Interviewer: Which surface does this antibody Fv cover on its target, a virion structural protein from Iapetusvirus?
The target sequence, possibly a single domain, is MSEVNTLMVNPGSAWYYRPSWYATIEDHMYLFRDTTNSELVTVADIDRHRYEADFYGYLRDVHEIKQPQYWYVILRTNHMTSPQEFGADNQAIYLPKTAVVDRVMELFKTAKGIG
The starting heavy and light chains are VH: QVQLQESGPGLVKPSETLSLTCTVSGGSISNSSYYWGWIRQPPGKGLEWIGSIQHSGSTNYNPSLKSRVTISVDTSKNQFSLKMNSMTAADTAVYYCARREPPFGPIGDGFFFGAFEYWGQGTLVTVSS VL: QSALTQPPSVSGAPGQRVAISCTGSSADVLDDAFVHWYQQLPRTAPKLLIYGNNKRPSGVPDRFSGSQSGTSASLVITGLQPEDEADYFCQSIDDDLDGRVFGTGTKVTVL

A model of the two together, with the target as the first chain:
């Protein structure tokens, strides 16, 4: 999609700038870090080097997670504070189950009146 | 450490097109986390955001300028560029390129919540006959 | 016209406190938004001073502090020093804003 302003009606982007979104994710981080709610995934050696300092690029390309709202959740699930922290030492990562993330998103949307 | 440097002509004639390039060193423009922005400042006045681009080519423009602005990225050269059509004297300004930090992130030192932490030195563009 | 309005100037003597407001044009402009502050010394690029409403990058003295409440944000400089004489800009991040991303700017003069 090569749209500029008219198609940028914020199907998700504006919500990722809100302090309340980040607060909601952090308040529910215990759910995402619970090992019953996440899957441990091995990071291939080539990917650790190819995507060094670009964790979101790794998620987008290797795991086909293209919606940015999931990237922050996954970053913080793995105790990173910046996507630049991803690299050679990351032999595995935890991916929170989609159903758990989606439920927290529903709670956030309901609280903000997003119908 | 990331550094940004603007390059391009310092003088543009009215009605012509400004073309500026920002060269990024010490970091990769292909990183999915960042937006790369153009901001200008007329002499003695405030800052005006022109637009930004992500590595994928996805752009956002200032609505007041969008009809005459194009921002592009060349990941192979680690550069992004600004073209602005139909220049007038009102477009005389210092033009900055800057990296916008990820707009979402944790509380802590790793993120600046979408601030522009790294700026080029700026280049003065004068629009005059 | 910017959605974020700042006083054109403020002044203070060395050692004093000055405050710079950043006010949204409507109740929704700064509601649930991050505000950043930049210091611009003469003939230099802006420098990030405060991010995420109230956080300081490494190297920024703690005499600079920020806060946000409702439709306005504030930058406070305590213990004002001559080198603080500069222009200060607030900023709110929104990819869809109409180009009024930066505040109107405030010149701080040290008397």
């Amino acid at each position: 999609m090569s749209e500029v302003n008219t198609l940028m009606v914020n199907p998700g982007s504006a919500w990722y700038y809100r302090p309340s979104w980040y607060a909601t994710i952090e308040d529910h981080m215990y759910l995402f870090r619970d090992t019953t709610n996440s899957e441990l995934v091995t990071v291939a050696d080539i990917d650790r080097h190819r995507y060094e300092a670009d964790f979101y690029g790794y998620l987008r390309d290797v795991h086909e997670i293209k919606q940015p709202q999931y990237w922050y959740v996954i970053l913080r699930t793995n105790h990173m504070t910046s996507p630049q922290e991803f690299g050679a030492d990351n032999q595995a990562i935890y991916l929170p189950k989609t159903a758990v993330v989606d439920r927290v998103m529903e709670l956030f949307k309901t609280a903000k009146g997003i119908g | 450490q990331v550094q940004l440097q603007e390059s391009g002509p310092g003088l543009v004639k009215p009605s012509e097109t400004l073309s500026l390039t920002c060269t990024v060193s010490g970091g990769s423009i292909s990183n999915s986390s960042y937006y790369w922005g153009w901001i200008r400042q007329p002499p003695g006045k405030g800052l005006e955001w022109i637009g930004s681009i992500q590595h994928s080519g996805s752009t956002n423009y200032n609505p007041s300028l969008k009809s005459r602005v194009t921002i592009s990225v060349d990941t192979s050269k680690n550069q992004f560029s600004l073209k602005m059509n139909s220049m007038t004297a009102a477009d005389t300004a210092v033009y900055y390129c800057a990296r916008r930090e990820p707009p979402f992130g944790p509380i802590g030192d790793g993120f600046f919540f979408g601030a522009f932490e790294y700026w080029g030195q700026g280049t003065l563009v004068t629009v005059s006959s | 016209q910017s959605a974020l309005t700042q006083p054109p100037s403020v002044s203070g003597a060395p050692g004093q406190r000055v405050a710079i407001s950043c006010t949204g044009s409507s109740a929704d402009v700064l509601d649930d938004a991050f505000v950043h502050w930049y210091q611009q010394l003469p003939r230099t690029a802006p420098k990030l001073l405060i991010y995420g409403n109230n956080k300081r990058p490494s190297g920024v003295p703690d005499r600079f502090s920020g806060s946000q409440s409702g439709t306005s944000a504030s930058l406070v400089i305590t213990g004002l020093q001559p080198e603080d004489e500069a222009d200060y800009f607030c900023q709110s991040i929104d990819d869809d804003l109409d180009g009024r991303v930066f505040g109107t700017g405030t010149k701080v003069t040290v008397l």

Designer: A largely helical surface, rich in tyrosines and edged with charges. The heavy-chain CDR-H3 loop lies across target Y17, Y22, Y56 and Y72, while CDR-H1 and CDR-H2 meet target D54 and R60. The light chain covers target Y17 to S20 and reaches K112. Numbering runs sequentially along each chain. All structures and binding effects here are computed estimates, untested by experiment.

Interviewer: What happens with heavy-chain F104D+P106D and light-chain D32G+F34E?

Designer: Computed binding falls sharply against the start, and the model cannot place the antibody reliably. Heavy-chain F104 and P106 and light-chain F34 originally rest against target tyrosines, where acids would probably be costly to bury. Glycine also removes the side chain with which light-chain D32 bonds to target S20 and K112. The start remains the incumbent, our best design so far.

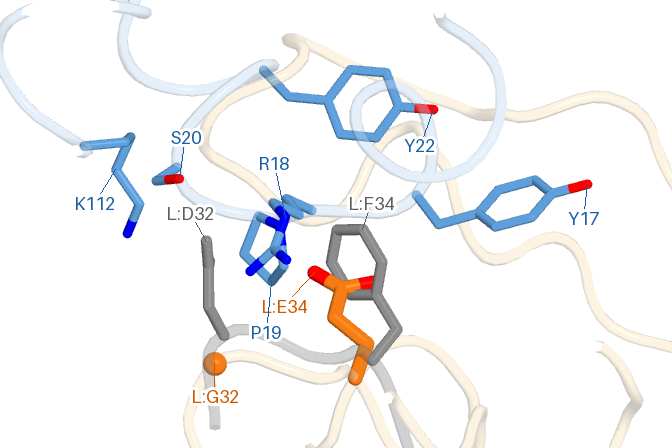
Light-chain D32G+F34E laid onto the earlier pose near target S20, Y22 and K112, with old side chains gray, new ones orange and target residues blue. These views use one predicted model apiece and draw its polar contacts as dashes; a bond that most other predictions lack is treated as absent in the text.

Interviewer: And heavy-chain R99N+P103H?

Designer: Computed binding is about level, so the incumbent stays. Heavy-chain position 99 has no stable contact either way. H103 keeps the proline's contact with target Y17 but loses its backbone hydrogen bond to Y22. The antibody moves, with heavy-chain I107 and F113 reaching target R76 and Y17, so gains may offset losses.

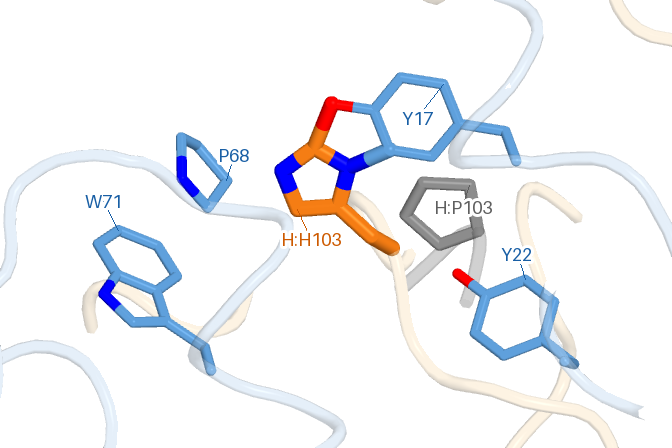
Heavy-chain P103H beside target Y17, Y22, P68 and W71.

Interviewer: How about heavy-chain S30G with light-chain D32E?

Designer: That variant is far less likely to bind, by the model, and has no dependable placement. Heavy-chain S30 only grazes target D54, so I suspect the light-chain mutation. Glutamate keeps the charge, but its extra carbon may spoil the geometry that lets aspartate hydrogen-bond to target S20 while forming a salt bridge with K112.

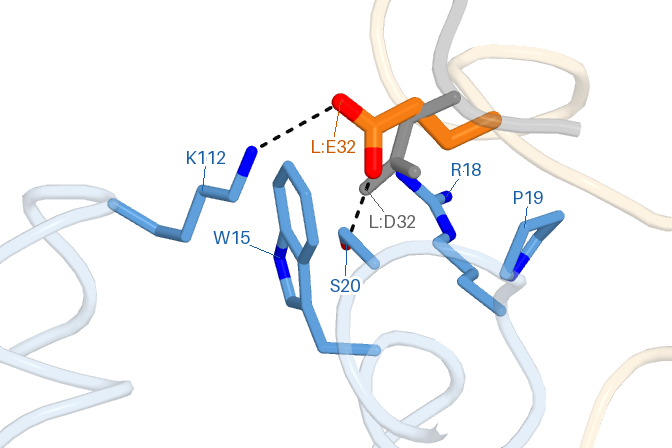
Light-chain D32E near target R18, S20 and K112.

Interviewer: What does light-chain D32L+D96T do?

Designer: Computed binding drops steeply, with no trustworthy arrangement of the complex. Leucine is close to aspartate in shape but offers neither charge nor side-chain hydrogen bonds to target S20 and K112. That seems the likelier cause, since light-chain D96 merely brushes target S13.

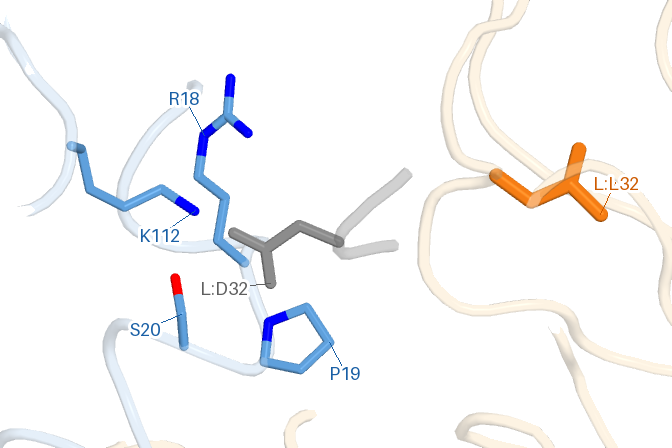
Light-chain D32L laid onto the earlier pose beside target R18, S20 and K112.

Interviewer: Take heavy-chain S32G+H55S with light-chain F34Y.

Designer: Computed binding goes up, and this becomes the incumbent. All three positions keep their partners. Heavy-chain G32 bonds through its backbone to target D54, heavy-chain S55 hydrogen-bonds to target R60, and light-chain Y34 lies against target P19 and Y22. Smaller residues may let the loops settle closer, as heavy-chain S56 now meets target R60. Heavy-chain I107 also gains target T81, although heavy-chain F111 loses S82 and P83. No single mutation can take the credit.

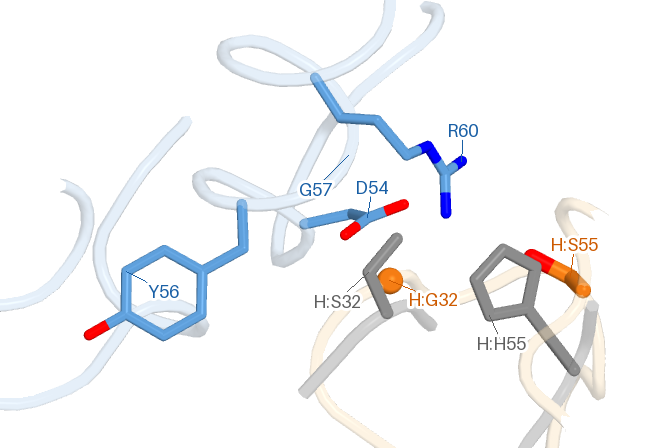
Heavy-chain S32G+H55S near target D54, Y56, G57 and R60.

Interviewer: From there, what about heavy-chain Q54N+F104L+G105Q with light-chain D31A?

Designer: By the model, it is less likely to bind. Heavy-chain L104 gains contact with target S82 and P83, and Q105 bonds to target R76 and T81. However, shortening heavy-chain Q54 loses a hydrogen bond to target R60, heavy-chain P106 and I107 leave target Y22 and T81, and light-chain A31 gives up a faint contact with target R18. The new contacts apparently do not repay those losses.

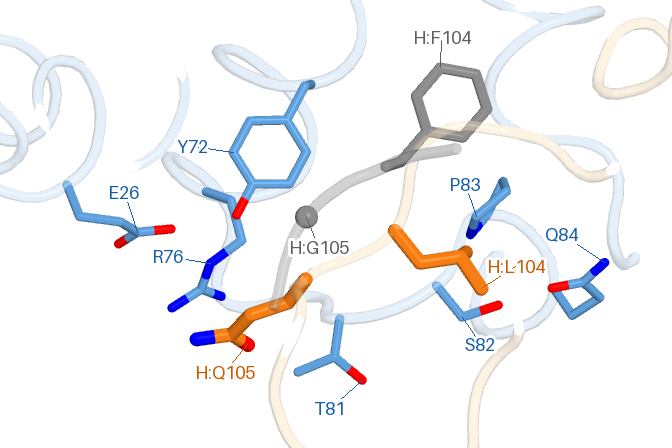
Heavy-chain F104L+G105Q near target R76, T81, S82 and P83.

Interviewer: And heavy-chain G32Y+G105I+P106V with light-chain Y34H?

Designer: A large fall in computed binding follows, and the model finds no convincing fit. Tyrosine may crowd the spot where heavy-chain G32 bonds to target D54. Replacing heavy-chain G105 and P106 could reshape the loop beside target Y22, while light-chain H34 offers target P19 and Y22 a smaller, more polar ring. Any of these could contribute.

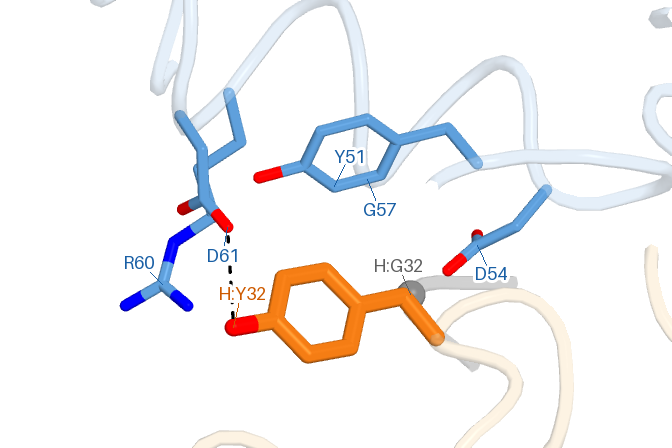
Heavy-chain G32Y near target D54, G57, R60 and D61.

Interviewer: How does heavy-chain S55Y with light-chain D95W+R100M fare?

Designer: Computed binding goes down, and the antibody sits differently. Heavy-chain Y55 loses the serine's hydrogen bond to target R60. Light-chain W95 lies against target A14 and R18, but gives up the aspartate's W15 contact and salt bridge to R18. Light-chain M100 loses only a light touch on target Y17. Losing polar links to both target arginines plausibly explains the decline.

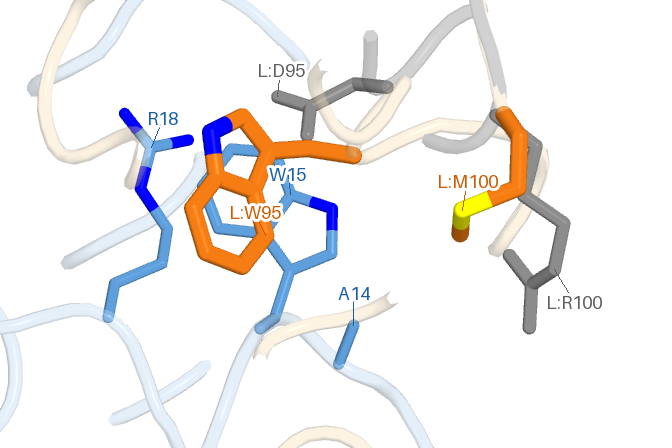
Light-chain D95W+R100M near target A14, W15 and R18, with the old binder laid onto the new pose.

Interviewer: What comes of heavy-chain R100Q+P102M+P103G with light-chain D95Y?

Designer: This one is more likely to bind, by the model, and takes over as incumbent. Heavy-chain positions 100 and 103 give up their hold on target Y17, and 103 its bond to Y22. But M102 reaches target Y17, Y56 and W71, where proline had no lasting contact, and flexible methionine suits such aromatic surroundings. Light-chain Y95 spreads over target A14, W15 and R18, with a backbone hydrogen bond to W15. The salt bridge to target R18 passes to light-chain D32, and heavy-chain S30 gains a backbone bond to target R60. The credit belongs to the set.

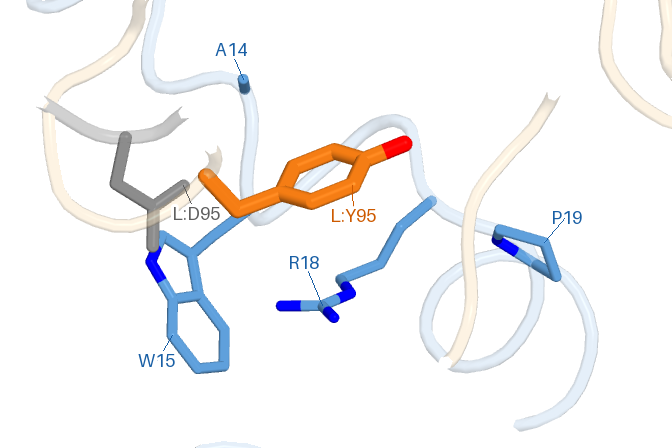
Light-chain D95Y beside target A14, W15, R18 and P19.

Interviewer: Suppose we add heavy-chain S58D and light-chain Y95E.

Designer: Computed binding hardly moves, and the incumbent stands. Light-chain E95 trades the ring's broad contact for a faint one with target W15, while heavy-chain D58 skims target P11, G12 and P68. Heavy-chain Q54, S56 and M102 gain target W71, R60 and P68 respectively, perhaps compensating. So the light-chain tyrosine does not look indispensable.

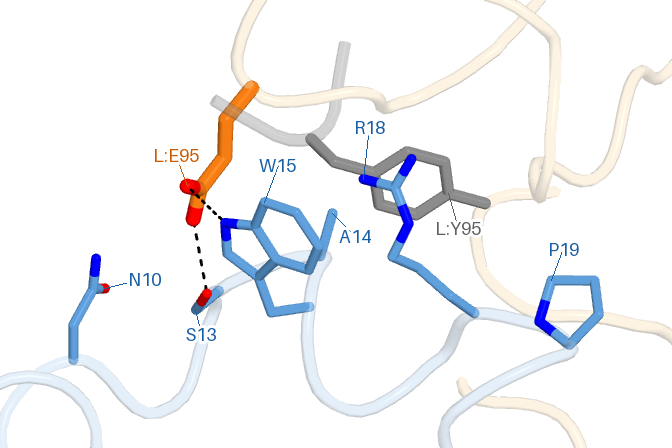
Light-chain Y95E near target A14, W15 and R18.

Interviewer: What about heavy-chain G32S+S55T with light-chain Y95D?

Designer: The model makes it less likely to bind. Heavy-chain S32 adds a hydrogen bond to target R60, but heavy-chain T55 and S30 lose theirs. Light-chain D95 bonds to target W15 and reclaims the R18 salt bridge, while light-chain D31 loses its backbone bond to that arginine and D32 its bridge. New bonds seem to displace existing ones around both arginines.

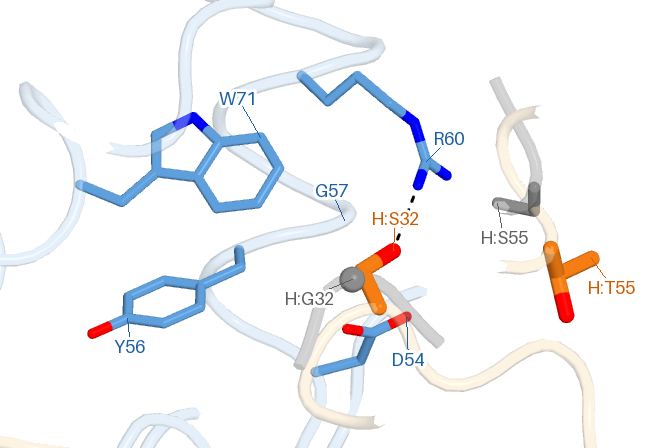
Heavy-chain G32S+S55T near target D54, Y56 and R60.

Interviewer: And heavy-chain Q54F+S58H with light-chain D32Q+A33L?

Designer: Down goes computed binding. Heavy-chain F54 settles against target P68, but heavy-chain H58 and light-chain L33 find no lasting partner. Light-chain Q32 still hydrogen-bonds to target R18 and the S20 backbone, yet being neutral it loses the salt bridges to R18 and K112. That lost charge is a likely contributor.

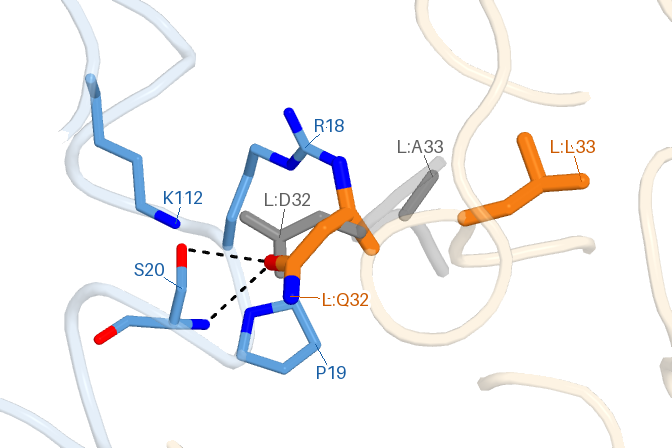
Light-chain D32Q+A33L beside target R18, P19, S20 and K112.

Interviewer: What is the effect of heavy-chain Y35D with light-chain R100A?

Designer: Computed binding rises, giving a new incumbent. Heavy-chain Y35 only grazed target P68, light-chain R100 had no stable contact, and neither replacement engages the target. Light-chain D98 gains a hydrogen bond to the backbone of target A14, while heavy-chain M102 loses target W71 and light-chain Y34 loses target R18. The contacts do not really explain the gain.

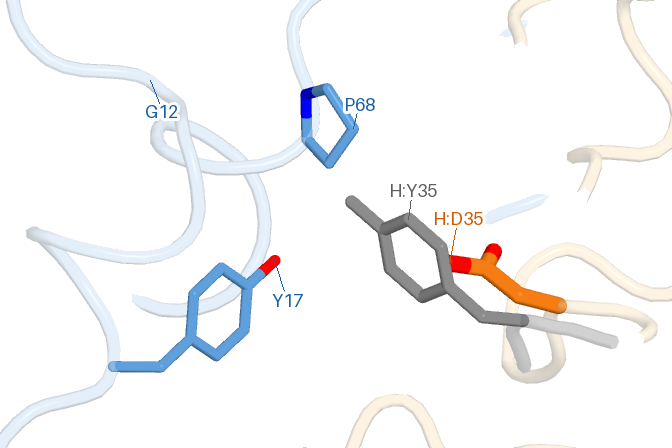
Heavy-chain Y35D near target G12, Y17 and P68.

Interviewer: How about heavy-chain P106F with light-chain D32Y+Y34W+I93M?

Designer: It is much less likely to bind, by the model. Light-chain Y32 still leans on target R18 but loses the aspartate's salt bridges and hydrogen bonds. Light-chain W34 bonds to the backbone of target Y17 and leaves Y22, which heavy-chain F106 also abandons for T81. Light-chain M93 loses a marginal contact with target A14. Larger rings probably cannot replace the polar network and the cover over target Y22.

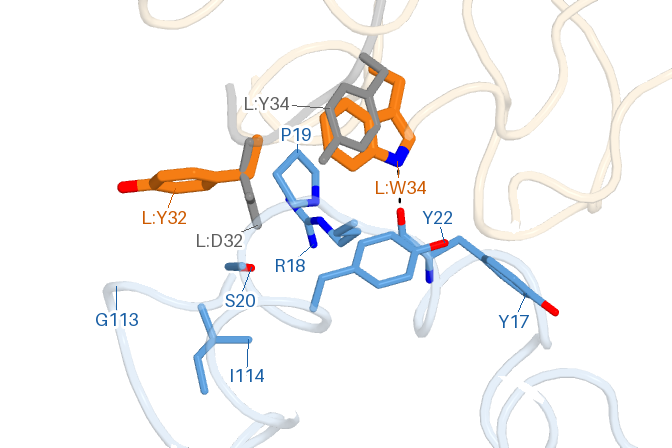
Light-chain D32Y+Y34W near target Y17, R18, S20 and Y22.

Interviewer: Which design comes out best overall?

Designer: The one carrying heavy-chain S32G+Y35D+H55S+R100Q+P102M+P103G and light-chain F34Y+D95Y+R100A. Its computed binding is far above the start's, and the model is confident about its interface.
Its sequence is VH: QVQLQESGPGLVKPSETLSLTCTVSGGSISNGSYDWGWIRQPPGKGLEWIGSIQSSGSTNYNPSLKSRVTISVDTSKNQFSLKMNSMTAADTAVYYCARQEMGFGPIGDGFFFGAFEYWGQGTLVTVSS VL: QSALTQPPSVSGAPGQRVAISCTGSSADVLDDAYVHWYQQLPRTAPKLLIYGNNKRPSGVPDRFSGSQSGTSASLVITGLQPEDEADYFCQSIDYDLDGAVFGTGTKVTVL

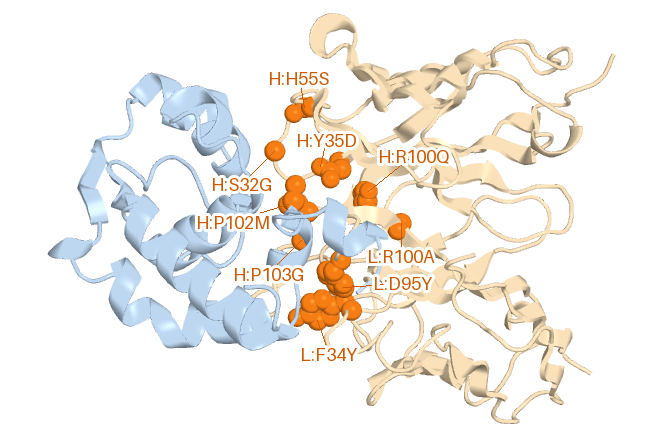
The final complex, with the target pale blue, the binder pale orange and side chains that differ from the start as orange spheres.

Interviewer: So what does this target want from a binder?

Designer: The predictions most consistently favor aspartate at light-chain 32, short and charged, joining target R18, S20 and K112. Every variant replacing it has lower computed binding, though always alongside other mutations.

They also favor hydrophobic cover for the target's tyrosines: heavy-chain M102 and F113 at Y17, and heavy-chain P106 and light-chain Y34 at Y22. Heavy-chain F104 and I107 extend that cover to target R76 and T81 through Q84. Near target D54 and R60, small residues fare best, namely heavy-chain G32 and S55. Light-chain Y95 and D98 hold the stretch around target A14, with some latitude at 95.

The predictions argue against acids facing the target's aromatic patch, bulk at heavy-chain 32 or 55, replacing heavy-chain P106, and new contacts bought at the expense of the bonds to target R18 and R60.